A phenylalanine on a strand of the target, an acyl-CoA thioesterase from Bacteroidota, meets several side chains of the 92-residue minibinder studied here. All structures and outcomes below are computed, and none has been confirmed by experiment.

Target sequence: MKSHEIKIRIRYGETDQMGVVYHGNYTQYLEMGRIEWLRNLGISYRKMEEDGIMLPVISLSLNFKKSARYDDVVNVKTQLKKMPTAKIEFDYEITNENGEILTTANTILAFIDMRTNRPIRAPKFILDSL

Starting binder: GDDDDADAIVLELRTWSNSKGHSVTVVARIVGDDYRATRRHFINFNEDDDDDDDGMYKPVILTWPRAAPGAEREFERALDDMKRTARELIAQ

Predicted structure:
Amino acid sequence: MKSHEIKIRIRYGETDQMGVVYHGNYTQYLEMGRIEWLRNLGISYRKMEEDGIMLPVISLSLNFKKSARYDDVVNVKTQLKKMPTAKIEFDYEITNENGEILTTANTILAFIDMRTNRPIRAPKFILDSL
Amino acid sequence: GDDDDADAIVLELRTWSNSKGHSVTVVARIVGDDYRATRRHFINFNEDDDDDDDGMYKPVILTWPRAAPGAEREFERALDDMKRTARELIAQ
């Protein structure tokens, strides 16, 4: 299904003493990937929240294969896994400049009405963009 | 390289949240020929009163190849961070 790719240069502050990306920073890379995936469809995450819909992560899986290091340029491919329902699911593939897979990931996010704090189905403006 | 058969270190944060509070389980596993697992529970409500009709389950799963350089160090740091997260969730 639809995918989008971004490039991120790993900064020193994102790495540990051994120059390896701290695992916690991968969640930021995934977030950047899915925000830009939405933007590529013409959907601003900020505007969605202003309209009363939030999209919290309810499941996260990271599978580390090879380390990313300071000053690497990594490609984050964000791909919709299936048509959204009350949830939207993404697969991620993070590769280095040589095309080697460094990390794979999956997130599931729920559409939440901010006024009721309850799940809702994917908004029509999301579904119409797919 | 395909390393699907390699031993793995798996760290899982299992968070259950409802109107009464949080129940968090941190699970550390070595998966492969010599399976090992440990668990640590953090909870701030009475389990006997557990009513999960309004609860939400949020899993986080991190997996490293066991033999990867630095995997044990990354795992230990992630484990400490998950325990800290659990304590913060159940604290007043």

Binder residues 59 to 65 run alongside the target strand, making backbone hydrogen bonds with target Leu60, Leu62 and Phe64, while a binder helix rests against target Tyr22 and His23. Residues belong to the binder unless marked as the target's.

## Design 1

Q: Would methionine in place of Lys58, asparagine in place of Ile61 and leucine in place of Thr63 beat the starting binder?

A: Probably not; predicted binding falls far short. Ile61 and Thr63 originally pair with the target strand and touch its Ser61 and Asn63. Asparagine's poor fit in strands may matter, but the variant has no reliable placement to inspect.

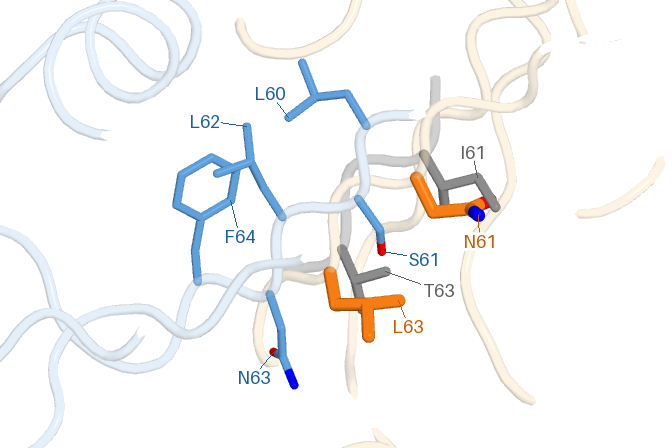
Asn61 and Leu63 near target Ser61 and Asn63, with old side chains gray, new ones orange and target residues blue. The close-ups each come from a single predicted structure, whose polar contacts are dashed; the text counts only contacts that most of the models share.

## Design 2

Q: What is your verdict on asparagine in place of Pro59 and isoleucine in place of Asp81: help, hindrance or neither?

A: A large predicted hindrance, leaving the binder's position uncertain. Pro59 originally lies against target Ser59, and Asp81 hydrogen-bonds to target Tyr22, which an isoleucine side chain cannot do. Either swap could be responsible.

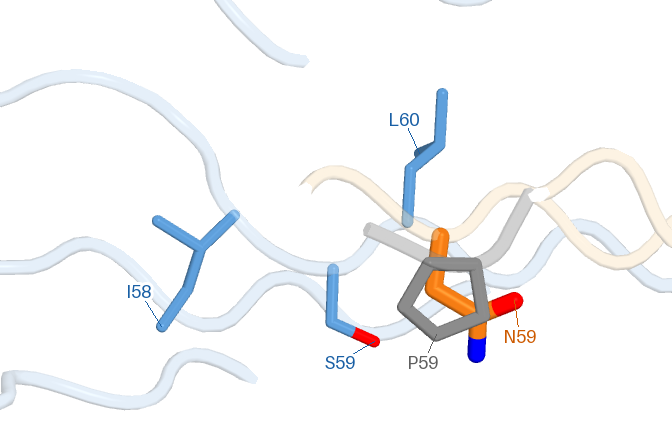
Asparagine in place of Pro59, near target Ile58, Ser59 and Leu60.

## Design 3

Q: Is it true, as my colleague thinks, that leucine in place of Val60 and arginine in place of Leu62 make a difference?

A: Yes, predicted binding is far weaker, and no convincing complex emerges. Val60 originally touches target Leu60, while Leu62 nestles against target His23, Leu62 and Phe64. This largely nonpolar patch probably suits a charged arginine poorly.

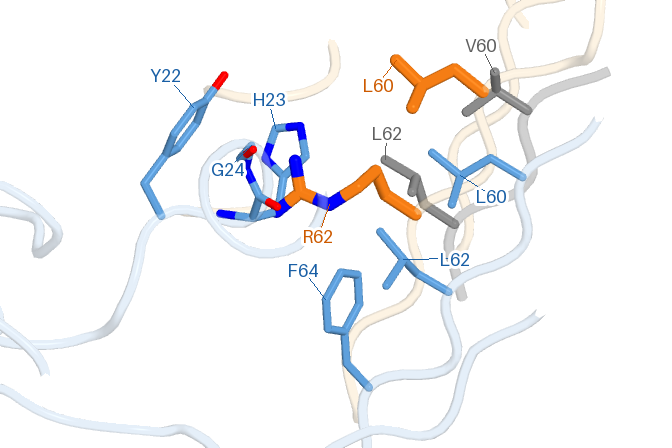
Leu60 and Arg62, overlaid on the earlier pose, near target His23, Leu60, Leu62 and Phe64.

## Design 4

Q: If built, would a variant with tyrosine in place of Pro65 and tryptophan in place of Arg77 beat the best design so far?

A: Probably not; it is predicted to bind far worse. Pro65 originally meets target Phe64 and Lys65, and Arg77 leans on target Tyr22. Bulky rings may not fit there, though the modelled complex is too uncertain to tell.

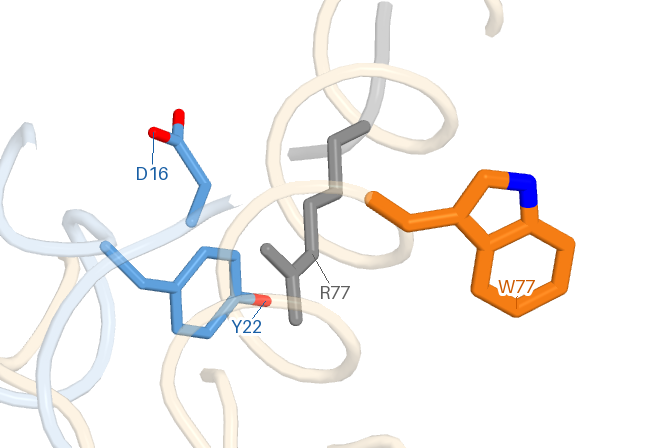
Tryptophan in place of Arg77, overlaid on the earlier pose, near target Asp16 and Tyr22.

## Design 5

Q: Do threonine in place of Ile61 and alanine in place of Glu76 help, hinder or do neither?

A: They greatly hinder predicted binding. Thr61 keeps the backbone bonds but loses the packing against target Ser61, and Pro65 loses contact with target Lys65. Position 76 has no steady target contact before or after. These small losses hardly explain so large a drop.

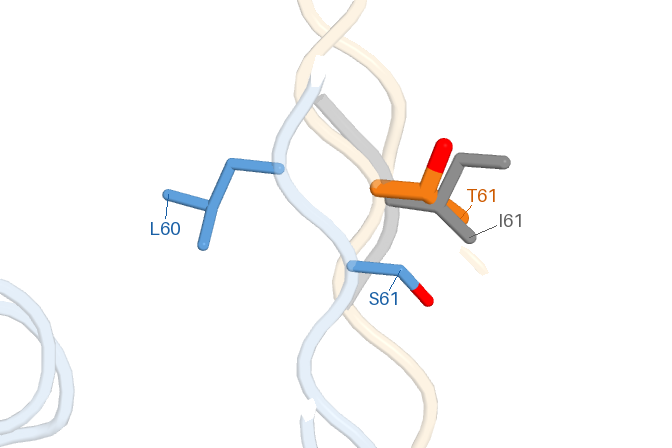
Threonine in place of Ile61, near target Leu60 and Ser61.

## Design 6

Q: My colleague thinks tyrosine in place of Leu62 and methionine in place of Trp64 alter the prediction. Do they?

A: Yes, expected binding is much poorer, with no dependable pose. Both original side chains press against target Phe64, so their shapes may matter as well as their nonpolar character.

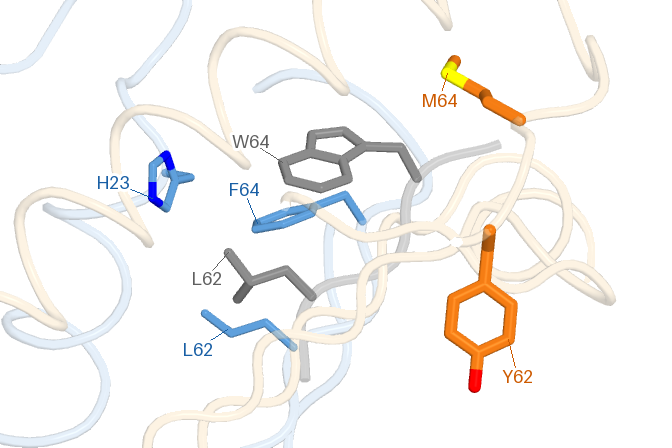
Tyr62 and Met64, overlaid on the earlier pose, near target His23, Leu62 and Phe64.

## Design 7

Q: Would asparagine in place of Trp64 and leucine in place of Arg77 outdo the best design so far?

A: Probably not; computed binding drops sharply, and the binder's placement is unclear. The original residues contact target Phe64 and Tyr22, respectively. Small, polar asparagine is plausibly a poor substitute for tryptophan's broad ring.

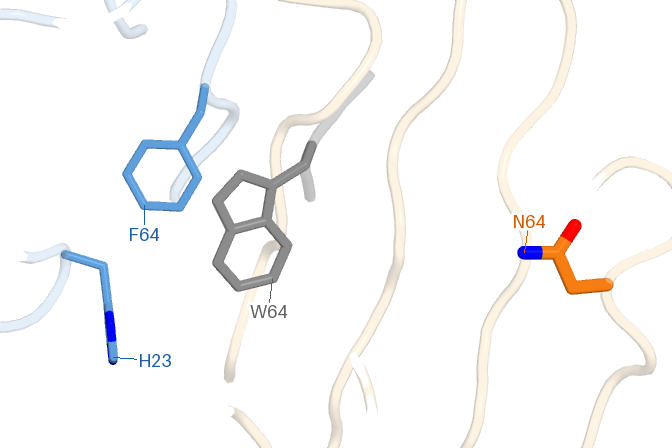
Asparagine in place of Trp64, overlaid on the earlier pose, near target His23 and Phe64.

## Design 8

Q: How would you judge tyrosine in place of both Trp64 and Arg77: help, hindrance or neither?

A: A large predicted hindrance, without a trustworthy pose. Keeping an aromatic residue at the position that meets target Phe64 is not enough here, although the swap beside target Tyr22 could equally be the cause.

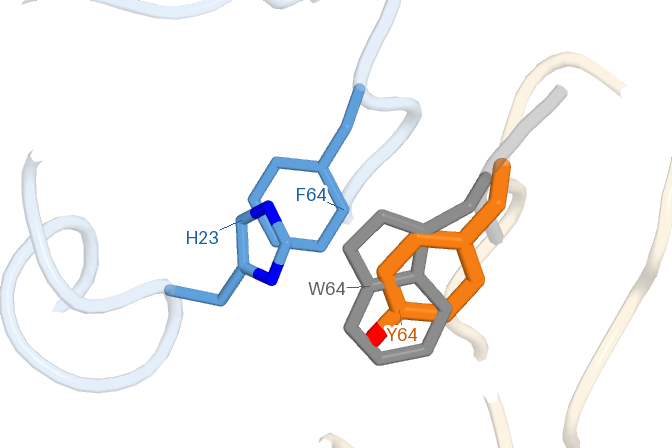
Tyrosine in place of Trp64, near target His23 and Phe64.

## Design 9

Q: Is it true that phenylalanine in place of Ile61, valine in place of Pro69 and tyrosine in place of Ala78 change the outlook?

A: Yes, predicted binding is far poorer, and the arrangement is unresolved. Ile61 originally touches target Ser61, while Pro69 has no lasting contact. Little Ala78 sits against target His23, where tyrosine may cause crowding.

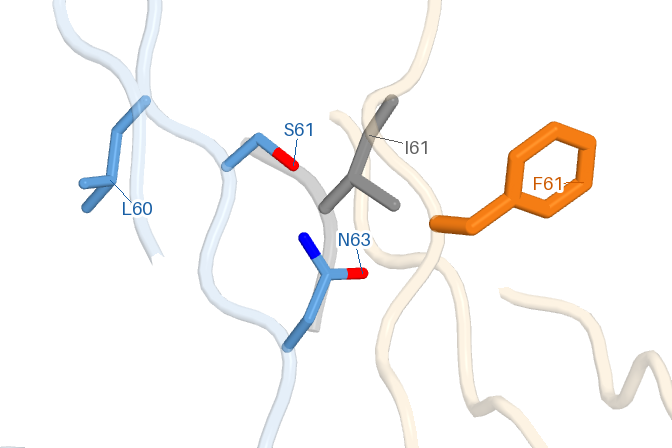
Phenylalanine in place of Ile61, overlaid on the earlier pose, near target Leu60, Ser61 and Asn63.

## Design 10

Q: Would asparagine in place of Lys58, methionine in place of Pro59 and leucine in place of Arg77 beat the best design so far?

A: Probably not; modelled binding falls far short. Position 58 still grazes target Val57 and Ile58, and position 77 still meets target Tyr22. Met59 trades packing on target Ser59 for a backbone bond to target Ile58, while Arg73 gains a salt bridge with target Asp16. These contacts do not explain the decline.

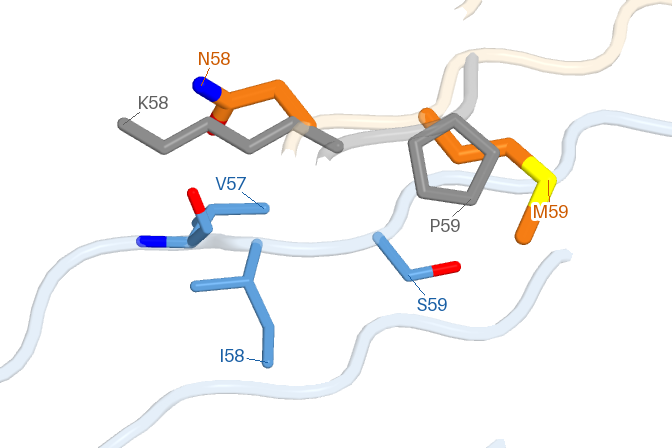
Asn58 and Met59, near target Val57, Ile58 and Ser59.

## Design 11

Q: What is your verdict on threonine in place of both Pro59 and Ile61, with leucine in place of Ala68?

A: A predicted help, and all three swaps carry forward. Unlike proline, Thr59 has a backbone NH, and it adds a hydrogen bond to target Ile58. Thr61 retains isoleucine's contacts, while Leu68 reaches from a loop to target Lys65 and Lys66, where alanine has no steady contact.

Threonine suits strands, and leucine can pack along lysine's hydrocarbon stem, so both ends of the pairing may benefit. No swap earns sole credit: Thr61 also appears in design 5, and the extra bond in design 10.

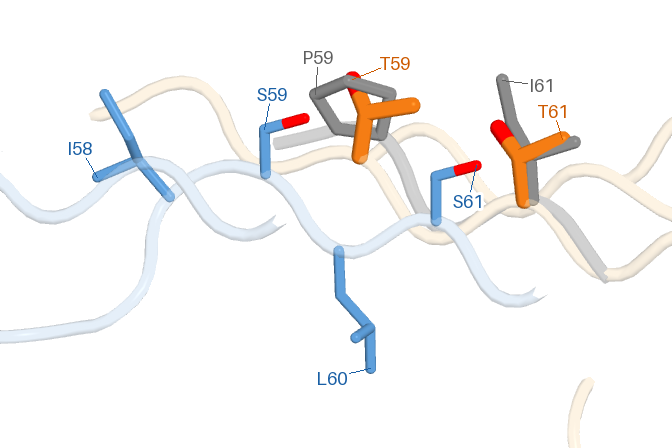
Thr59 and Thr61, beside target Ile58 through Ser61.

## Design 12

Q: My colleague expects isoleucine in place of Leu62 and phenylalanine in place of Leu68 to matter. Do you agree?

A: Yes, predicted binding is weaker than for design 11. Ile62 adds contact with target His23, and Phe68 adds target Phe64 and Ser67. The extra contacts leave the loss unexplained; touching more need not mean fitting better.

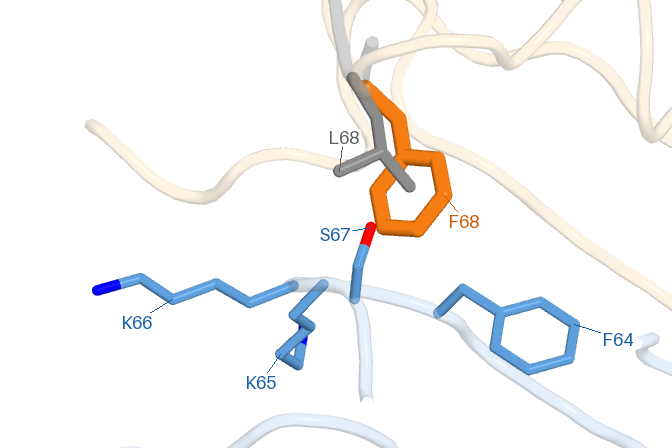
Phenylalanine in place of Leu68, near target Phe64 through Ser67.

## Design 13

Q: Would phenylalanine in place of Trp64, histidine in place of Glu74 and leucine in place of Asp81 surpass the best design so far?

A: Probably not; expected binding is far weaker, with no settled pose. In design 11, Glu74 and Asp81 hydrogen-bond to target His23 and Tyr22, respectively. Disturbing these bonds, or shrinking the ring against target Phe64, could be costly.

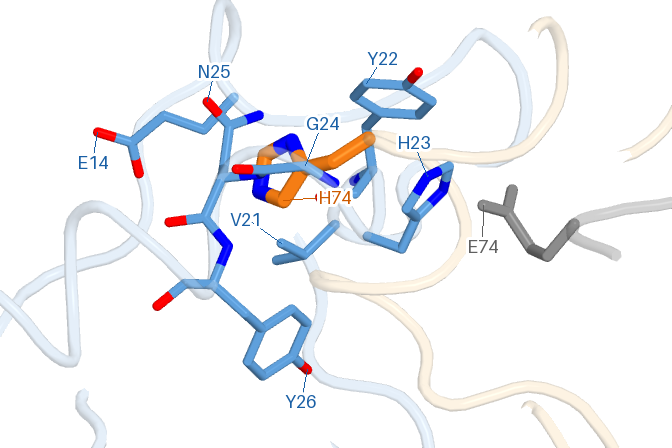
Histidine in place of Glu74, overlaid on the earlier pose, near target Tyr22 and His23.

## Design 14

Q: Are lysine in place of Leu13 and leucine in place of Phe45 a help, a hindrance or neither?

A: A help to predicted binding, so both are kept. Position 13 has no steady target contact either way, and Leu45 gains only a glancing one with target Asn117. Elsewhere, Asp54 forms a new salt bridge with target Arg118, suggesting an indirect effect on how the binder's loop sits.

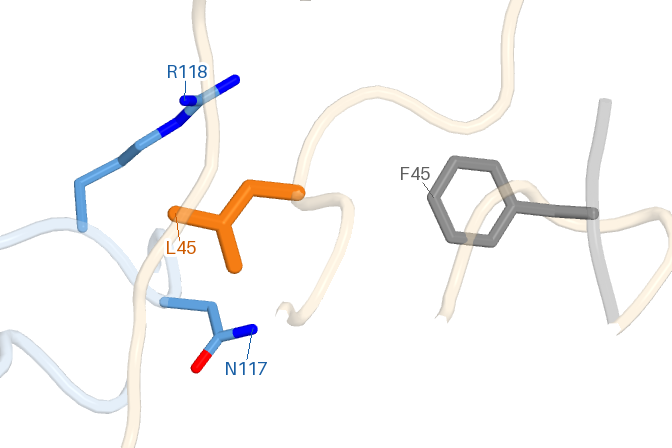
Leucine in place of Phe45, near target Asn117 and Arg118, with the old binder overlaid on the new pose.

## Design 15

Q: Is it true, as my colleague thinks, that leucine in place of Asp54, valine in place of Pro65 and arginine in place of Glu74 make a difference?

A: No, predicted binding is comparable, and design 14 stays. Arg74 turns a like-charge pairing with target Asp16 into a salt bridge, and Val65 adds a backbone bond to target Phe64. However, the salt bridge to target Arg118 and the hydrogen bond to target His23 disappear. Gains and losses may cancel.

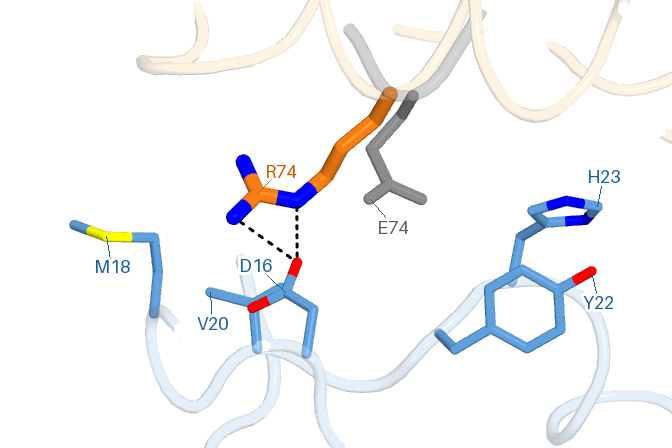
Arginine in place of Glu74, near target Asp16, Val20 and His23.

## Design 16

Q: Would arginine in place of Lys58 and glutamine in place of Arg77 beat the best design so far?

A: Probably not; they are predicted to be about even, and neither swap is kept. Arg58 lies against target Ile58 as lysine does, while Gln77 only brushes target Tyr22 and His23. Arg77's closer packing there appears dispensable in this setting.

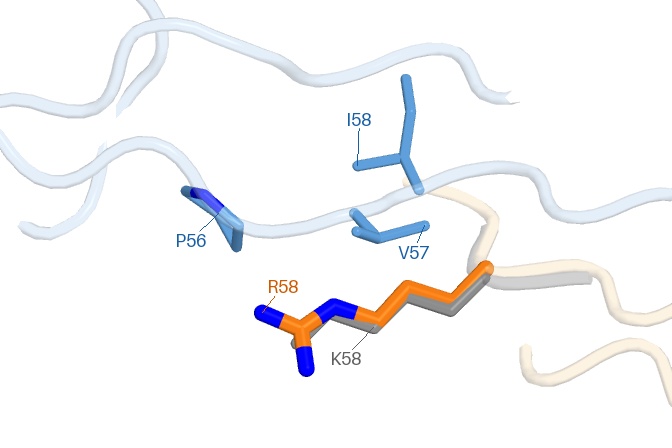
Arginine in place of Lys58, near target Pro56, Val57 and Ile58.

## What this target wants

Design 14 is the overall best, with predicted binding far better than at the start. It carries Lys13, Leu45, Thr59, Thr61 and Leu68.

Final binder: GDDDDADAIVLEKRTWSNSKGHSVTVVARIVGDDYRATRRHFINLNEDDDDDDDGMYKTVTLTWPRALPGAEREFERALDDMKRTARELIAQ

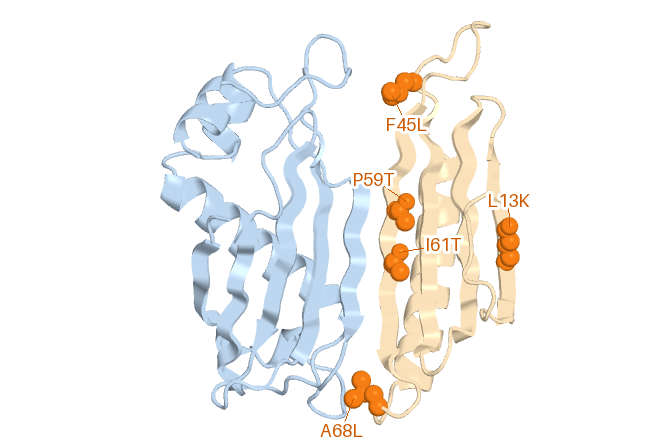
The final complex, with the target pale blue, the binder pale orange and the swapped side chains as orange spheres.

The predictions favor a binder strand whose backbone pairs with target Ile58 through Phe64, here using threonines at 59, 61 and 63. Between and beside them, nonpolar Val60, Leu62 and Trp64 cover target Leu60, Leu62 and Phe64. The favored helix keeps small Ala78 against target His23 and hydrogen-bonding side chains at 74 and 81. In the loops, Leu68 lies along target Lys65 and acidic Asp54 pairs with target Arg118.

The predictions argue against charge or a large ring at 62, smaller replacements for Trp64, bulk at 78 and nonpolar residues at 81. Because every design combines swaps, each of these preferences remains an inference.